# Side-chain swaps in a nanobody against a HicA toxin

The target is a HicA family toxin from Cyanophyceae, part of a type II toxin-antitoxin system. The site is a stretch of beta strands, together with neighbouring loops and part of a helix.

Target sequence: MAIELNSNQQKIYDAIWDEPITRKLKFSKVDGLLSSICENRISRKGSPNVAFAHHGESWGMHRPHPDKGLKTPYIQQIRLFLIDSGLKEEIEADD

Starting nanobody: DVQLQASGGGSVQAGGSLRLSCVASQNLSDDWFLGWYRQVPGSQRERVALIHNDLIDYAGSVEGRFTISRDNAKNSIYLQMNNLKPEDSAVYYCRAKYYGAYWGQGTQVTVSS

Predicted complex (target, then binder):
Amino acid sequence: MAIELNSNQQKIYDAIWDEPITRKLKFSKVDGLLSSICENRISRKGSPNVAFAHHGESWGMHRPHPDKGLKTPYIQQIRLFLIDSGLKEEIEADD
Amino acid sequence: DVQLQASGGGSVQAGGSLRLSCVASQNLSDDWFLGWYRQVPGSQRERVALIHNDLIDYAGSVEGRFTISRDNAKNSIYLQMNNLKPEDSAVYYCRAKYYGAYWGQGTQVTVSS
Repeated sequence: MAIELNSNQQKIYDAIWDEPITRKLKFSKVDGLLSSICENRISRKGSPNVAFAHHGESWGMHRPHPDKGLKTPYIQQIRLFLIDSGLKEEIEADD
Repeated sequence: DVQLQASGGGSVQAGGSLRLSCVASQNLSDDWFLGWYRQVPGSQRERVALIHNDLIDYAGSVEGRFTISRDNAKNSIYLQMNNLKPEDSAVYYCRAKYYGAYWGQGTQVTVSS
């Protein structure tokens, strides 16, 4: 039920929740975090699209090229995904 | 808000085929997450198939037998179900998500031995 993040993962996770919303968090960092904690990472060879699935919820985007800071709406979408998938609860669980 | 209308369920014998359809009340662009889920009473609703842009994903239990597709001109999502097994029996739901999620009403699929 609970998910434990290492220190690097924790820094990335905390940045998702920064107020005001950061413009410095890159897709590659979120990709690394979500790849490690989500049930599925969905991609296709030759496609710029990536998606993540967890507990029947999903989120994804077109990978930026070059890797740049995520726009505010994507951070908001990631926050909703973390909430709706139960990942936020699993990460912040105090068993 | 998006309304989804699912249809195409029914009863078939094992090995048979069914095609489920889901019609949306408005256009859905390719960057929506569109999917089919199924539920047996007393169990959690499980993801069966997902389509998003050029990405498609299936539950392992249906891979190779089920095919999700979309027809944006008809605002429609499909699930072709081949080589059906009794364990595929469930209520099937379509889902569309952009920011929030929208669900169709269920359509019953019953597969007899």

All structures and binding outcomes here come from computer prediction, and none has been measured. Numbering runs sequentially along each chain, with no antibody scheme. Target residues are labelled as such, and the rest belong to the nanobody. Each design is compared with the parent sequence, the best one up to that point.

Design 1. His52→Trp/Asp57→Glu changes two CDR2 residues. His52 only grazes target Ala51, Gly60 and Met61, while Asp57 rests on target Ile42. The predicted verdict is a far better binder, and it becomes the parent sequence. Trp52 packs against all those histidine neighbours plus target Asn49, and Glu57 stays on target Ile42. The larger ring probably fills space that histidine leaves open, though either swap could contribute.

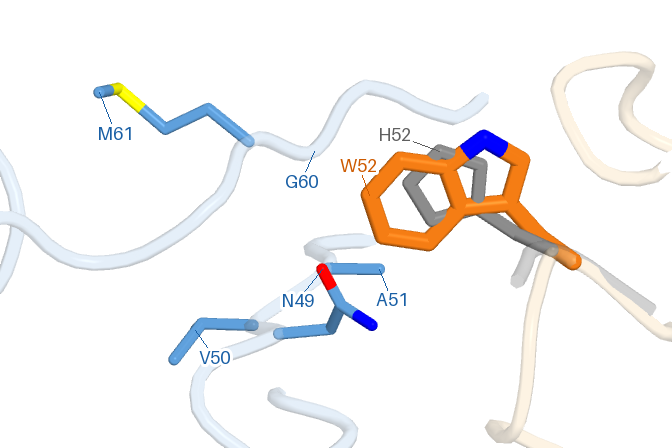
His52→Trp beside target Asn49, Ala51, Gly60 and Met61, with the old side chain gray, the new one orange and target residues blue. Only one of the repeated predictions is pictured each time, with dashes for its possible hydrogen bonds; a bond that most other predictions lack is treated as absent in the text.

Design 2. In Phe33→Asp/Leu55→Val, the CDR1 ring being replaced lies on target Ala51, Ser58 and Trp59. Leu55, in CDR2, nestles among target Ile42, Ser43, Arg44, Asn49, Val50 and Ala51. Predicted affinity comes out far behind the parent's. No reliable pose emerges, plausibly because one packing group becomes a charge and the other loses reach.

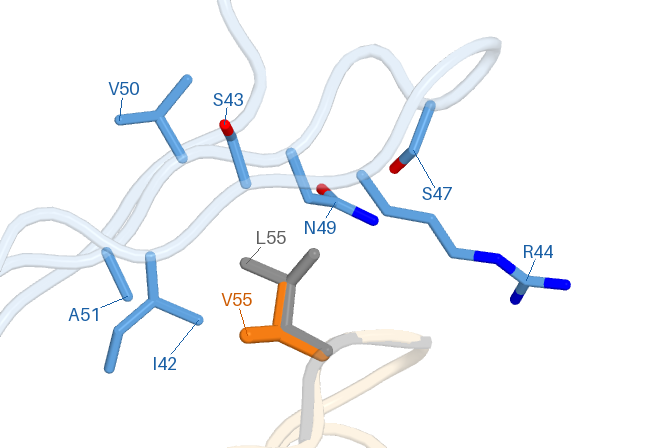
Leu55→Val, overlaid on the earlier pose, near target Ile42, Arg44, Asn49 and Val50.

Design 3. Phe33→Ile/Asn53→Leu replaces the same ring, along with a CDR2 asparagine that leans on target Asn49. The expected effect is much weaker binding. The model cannot place this variant with confidence. Branched isoleucine may be a poor substitute for a flat ring, and leucine offers a polar neighbour no hydrogen bonds.

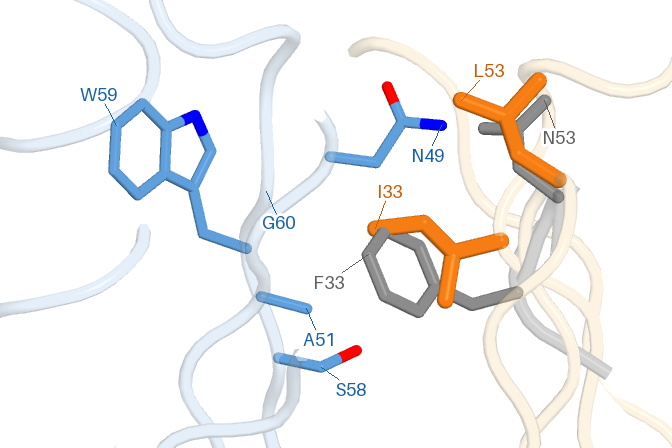
Phe33→Ile/Asn53→Leu with target Asn49, Ala51, Ser58 and Trp59.

Design 4. Leu50→Phe/Arg95→His alters a CDR2 leucine that brushes target Ile42 and Ser58, and a CDR3 arginine that forms a salt bridge with target Glu57. Put simply, this binder is predicted to stick less tightly. Phe50 packs on target Ile42 and Ala51, His95 touches target Gly56 and hydrogen bonds to its backbone, and Lys97 picks up a bridge to target Glu57. These gains apparently fail to offset losing arginine or fitting in a bulkier residue.

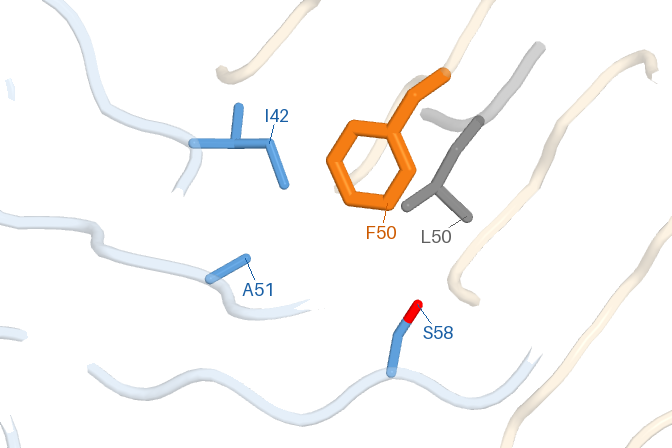
Leu50→Phe with target Ile42, Ala51 and Ser58.

Design 5. Leu50→Tyr/Arg95→Lys revisits that light contact and that salt bridge. The variant is modelled as binding less tightly than the parent. Tyr50 packs on target Ile42 and Ser58, Lys95 keeps the bridge, and framework Arg47 hydrogen bonds to target Ser58. Lys97 trades a backbone bond to target Ser58 for bridges to target Glu57 and Asp84. The contacts do not explain the decline.

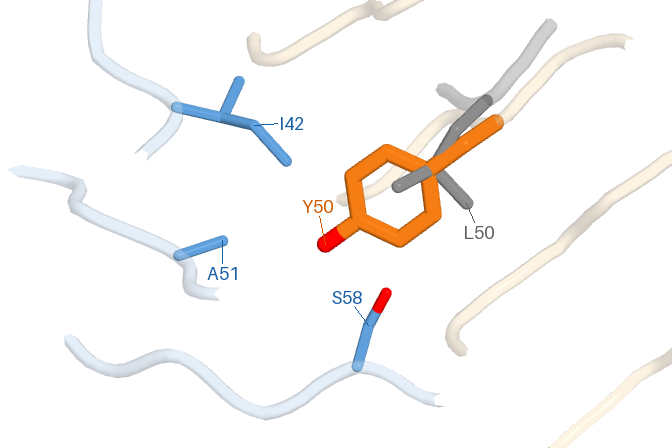
Leu50→Tyr with target Ile42, Ala51 and Ser58.

Design 6. Ile56→Arg/Arg95→Ala pairs a CDR2 position that skims target Ile42 with the arginine bridging target Glu57. The prediction reads as a much worse binder. Arg56 still hardly meets the target and Ala95 makes no lasting contact, although Arg47 gains a hydrogen bond to target Asn40. The missing salt bridge is the likeliest cost.

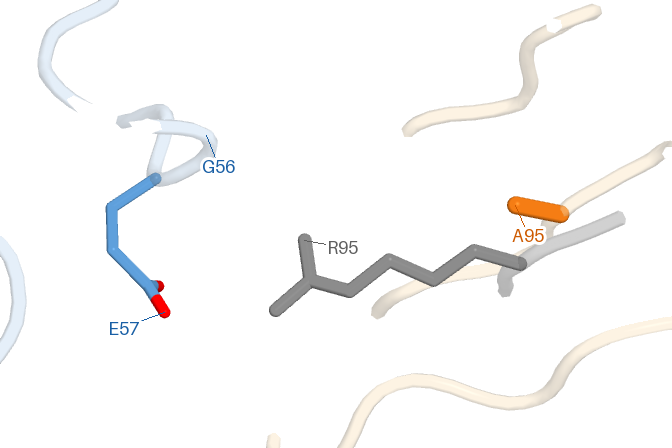
Arg95→Ala near target Gly56 and Glu57.

Design 7. Phe33→Tyr/Asn53→His changes the ring on target Ala51, Ser58 and Trp59, and the side chain against target Asn49. Computed affinity comes out ahead, making this the new parent. Tyr33 keeps target Ser58 and Trp59 and hydrogen bonds to the backbone of target Gly60, while His53 only grazes target Asn49. Arg47 gains bonds to target Gly56 and Ser58, and Lys97 loses its bond to the latter's backbone. A hydroxyl that anchors the ring is an appealing explanation, but it is not tested alone.

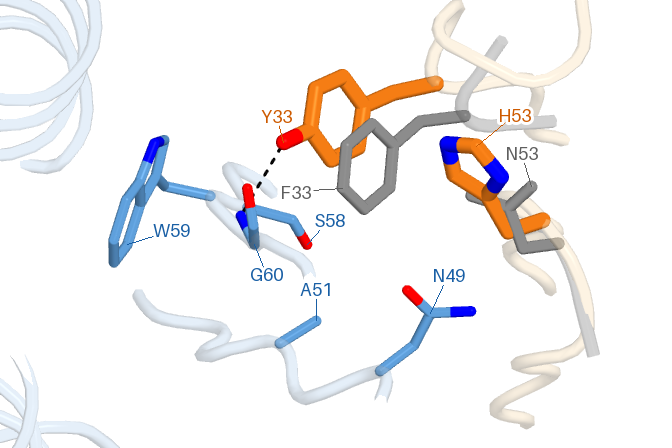
Phe33→Tyr/Asn53→His with target Asn49, Ser58, Trp59 and Gly60.

Design 8. Ile56→Glu/Lys97→Met replaces the isoleucine skimming target Ile42 and a CDR3 lysine that now bridges target Glu57 and Asp84. The likely effect, by prediction, is far weaker binding. There is no dependable pose to inspect. Methionine has roughly lysine's length without its charge, which probably leaves those acids less well paired.

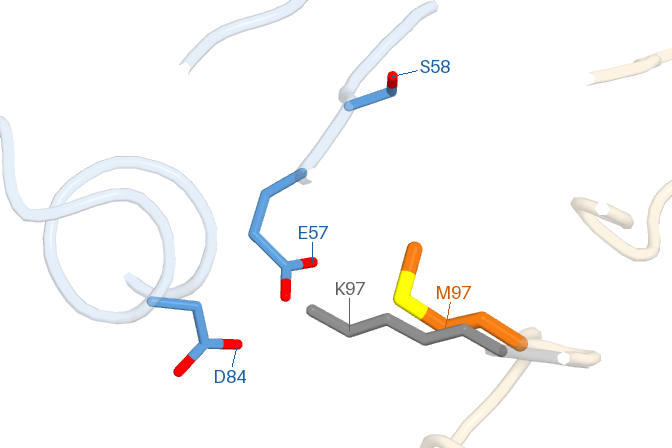
Lys97→Met, overlaid on the earlier pose, near target Glu57, Ser58 and Asp84.

Design 9. Tyr33→Phe/Lys97→Asp removes the hydroxyl bonded to target Gly60 and reverses the charge facing target Glu57 and Asp84. In short, the predicted grip is much looser. Phe33 returns to its earlier packing, Arg47 shifts from target Gly56 and Ser58 to target Asn40, and Asp97 sits near target Glu57. Since earlier parents work with Phe33, repulsion between the acids is probably the larger problem.

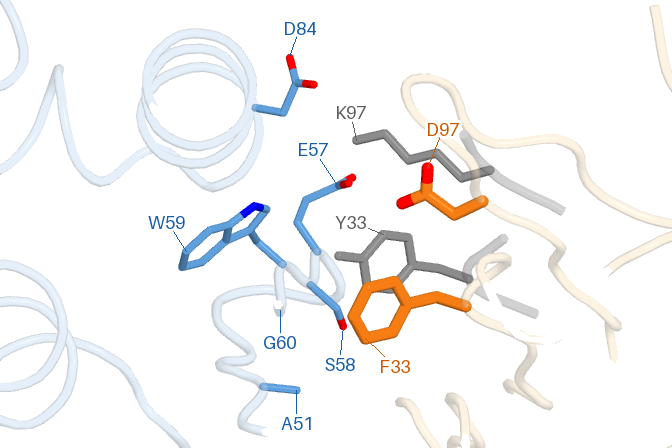
Tyr33→Phe/Lys97→Asp with target Glu57, Trp59, Gly60 and Asp84.

Design 10. Leu50→Lys/Arg95→Lys puts lysine at both the light contact with target Ile42 and Ser58 and the bridge to target Glu57. This variant is expected to bind far less tightly than the parent, and its placement is uncertain. Lys95 can form the bridge, as design 5 shows, so a charge beside greasy target Ile42 may be the added burden.

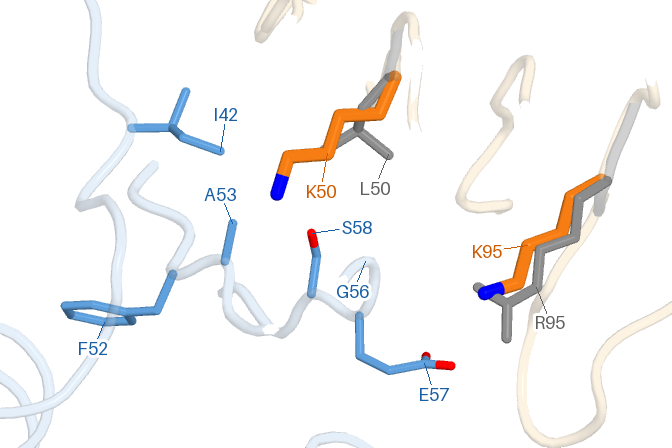
Leu50→Lys/Arg95→Lys, overlaid on the earlier pose, near target Ile42, Glu57 and Ser58.

Design 11. Tyr33→Asn/Tyr99→Phe changes the ring spanning target Ser58 to Gly60 and a CDR3 tyrosine resting on target Leu80. The computed call is a much worse binder. Phe99 packs on target Gln77 and Leu80, but Asn33 manages only a hydrogen bond to target Ser58. Arg47 loses its hydrogen bonds and Trp52 slips off target Ala51, suggesting that the ring at 33 also steadies other contacts.

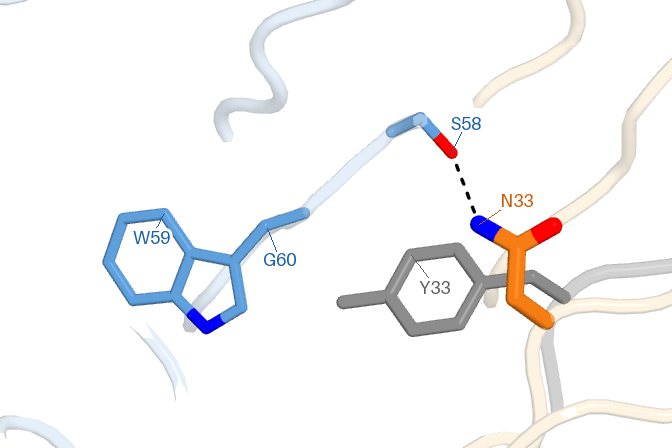
Tyr33→Asn with target Ser58, Trp59 and Gly60.

Design 12. Tyr33→Lys/Leu55→Pro replaces that ring and the leucine tucked against target Ile42, Ser43 and Asn49 through Ala51. Modelled affinity falls far behind the parent's, with no convincing pose. Lysine lacks a flat packing face, and proline is short and may distort CDR2.

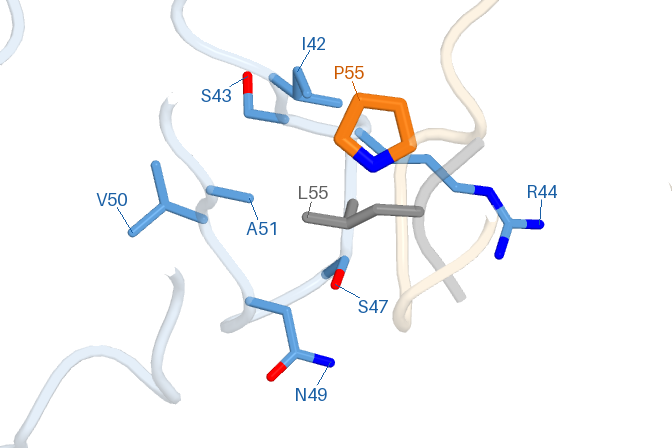
Leu55→Pro, overlaid on the earlier pose, near target Ile42, Ser43, Asn49 and Val50.

Design 13. Leu34→Gln/Ile56→Thr makes two residues more polar. Leu34, in CDR1, has no persistent target contact, and Ile56 just brushes target Ile42. The expected effect is stronger binding, so both swaps carry forward. Neither position gains a contact, though Leu55 now packs on target Arg44. The benefit may be indirect, as the contacts offer little explanation.

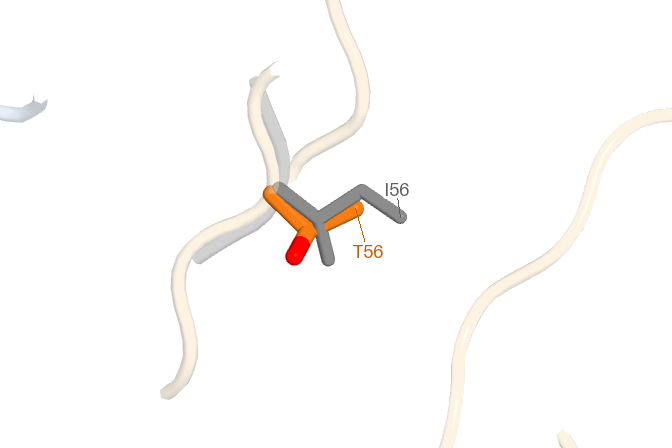
Ile56→Thr, with no target residue close enough to draw.

Design 14. His53→Gln/Gly100→Ser changes the histidine grazing target Asn49 and a CDR3 glycine with no regular target contact. Put simply, the binder is predicted to stick more tightly, and it becomes the parent. Gln53 packs on target Asn49, Ser100 still makes no steady contact, and Leu55 lets go of target Arg44. A flexible amide may suit its neighbour better, or serine may stiffen the loop.

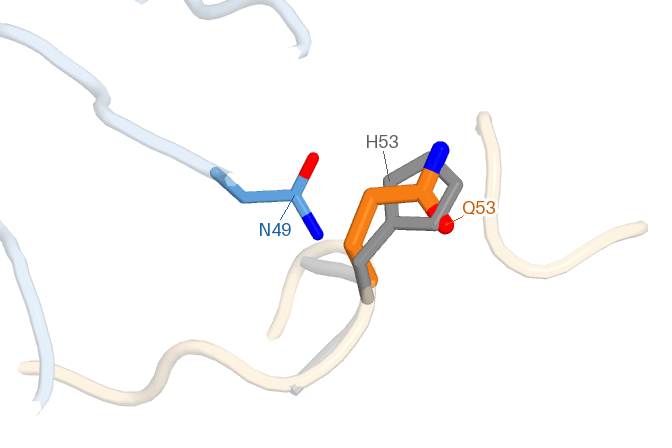
His53→Gln beside target Asn49.

Design 15. Asp54→Gly/Arg95→Asn touches two polar contacts. Asp54, in CDR2, hydrogen bonds to target Ser47 and Asn49 and makes a backbone bond with target Arg44, while Arg95 bridges target Glu57. The variant is predicted to bind much less tightly than the parent and finds no trustworthy pose. Losing both charged side chains probably unfastens both spots.

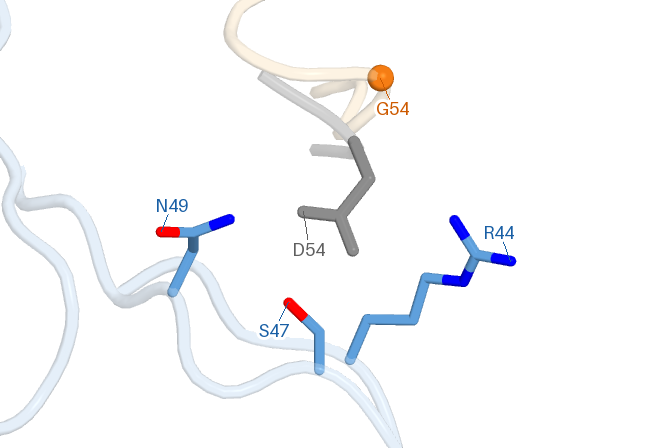
Asp54→Gly, overlaid on the earlier pose, near target Arg44, Ser47 and Asn49.

Design 16. Asp54→Asn/Arg95→Tyr puts neutral polar residues into that same hydrogen bond network and salt bridge. The forecast is a far worse binder, again without a settled pose. Asparagine keeps aspartate's shape, so charge may matter at 54, but tyrosine's inability to form a salt bridge could suffice.

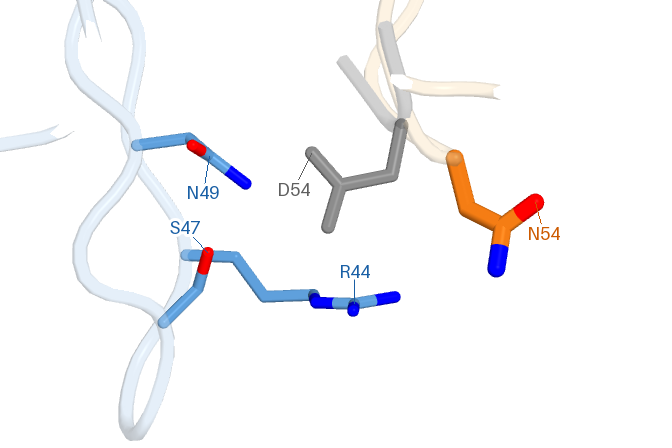
Asp54→Asn with target Arg44, Ser47 and Asn49.

Design 17. Leu50→Tyr/Asp54→Glu enlarges the residue brushing target Ile42 and Ser58 and lengthens the acid bonded to target Ser47 and Asn49. Predicted affinity trails the parent's by a wide margin, and the binding position is unresolved. Glutamate may overshoot aspartate's partners, although Tyr50 also appears in the weaker design 5.

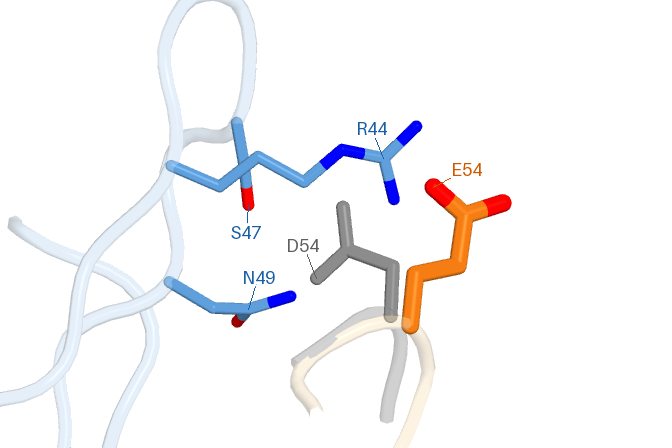
Asp54→Glu, overlaid on the earlier pose, near target Arg44, Ser47 and Asn49.

Design 18. Trp52→Tyr/Tyr99→Asn shrinks the ring covering target Asn49, Ala51, Gly60 and Met61, and replaces one that now only skims target Leu80. The expected effect is much weaker binding, with no credible pose. Tyrosine probably cannot cover the whole patch, though Asn99 may share the blame.

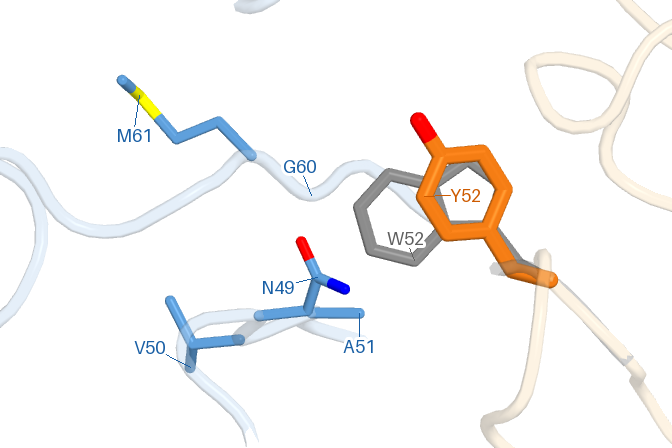
Trp52→Tyr, overlaid on the earlier pose, near target Asn49, Ala51, Gly60 and Met61.

Design 19. Tyr33→His/Leu55→His changes the ring across target Ser58 to Gly60 and the leucine against target Ile42, Ser43, Asn49 and Val50. In short, the binder is predicted to hold far less tightly, and it cannot be placed reliably. Histidine is probably too small to replace tyrosine and too polar and rigid to replace leucine.

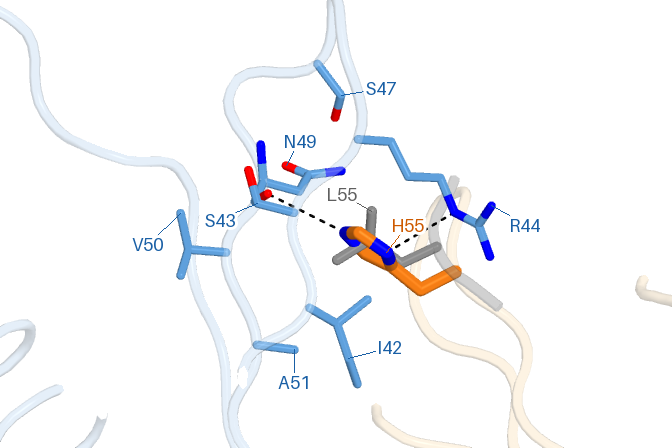
Leu55→His with target Ile42, Ser43, Asn49 and Val50.

The best overall is design 14, which carries Phe33→Tyr/Leu34→Gln/His52→Trp/Asn53→Gln/Ile56→Thr/Asp57→Glu/Gly100→Ser. It is predicted to bind far better than the starting nanobody, with a confidently modelled interface.

Final sequence: DVQLQASGGGSVQAGGSLRLSCVASQNLSDDWYQGWYRQVPGSQRERVALIWQDLTEYAGSVEGRFTISRDNAKNSIYLQMNNLKPEDSAVYYCRAKYYSAYWGQGTQVTVSS

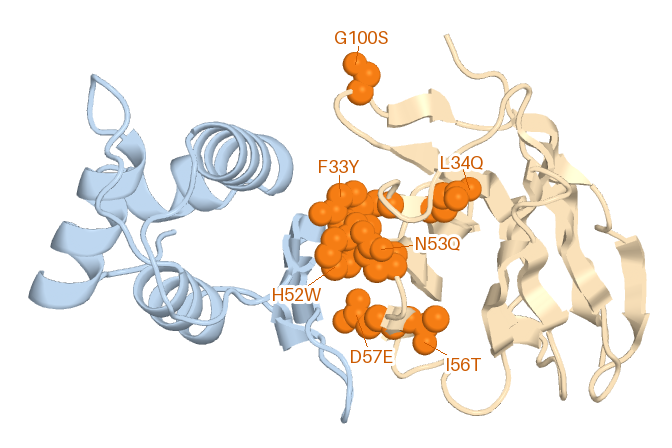
The final complex, with the target pale blue, the binder pale orange and side chains that differ from the start as orange spheres.

So what does this target want? Swaps come in pairs, so preferences at single positions are inferences. The predictions favor large aromatics over the target's strands: Trp52 on target Ala51, Gly60 and Met61, and Tyr33 along target Ser58 and Trp59, reaching the backbone of target Gly60. They favor Leu55 against target Ile42 and Val50, and the short acid Asp54 by target Ser47 and Asn49.

They also favor positive charge from Arg95 and Lys97 facing target Glu57, with the lysine reaching target Asp84 too. Around the edges, Gln53 meets target Asn49, the binder's Glu57 meets target Asn40 and Ile42, and framework Tyr37 and Arg47 rest on target Gly56.

The predictions argue against smaller or nonaromatic residues at 33, shrinking Trp52, replacing Asp54, Leu55 or Arg95, and neutralizing or reversing the charge at 97. Rings or lysine at 50 also appear only in weaker designs, even where they add contacts.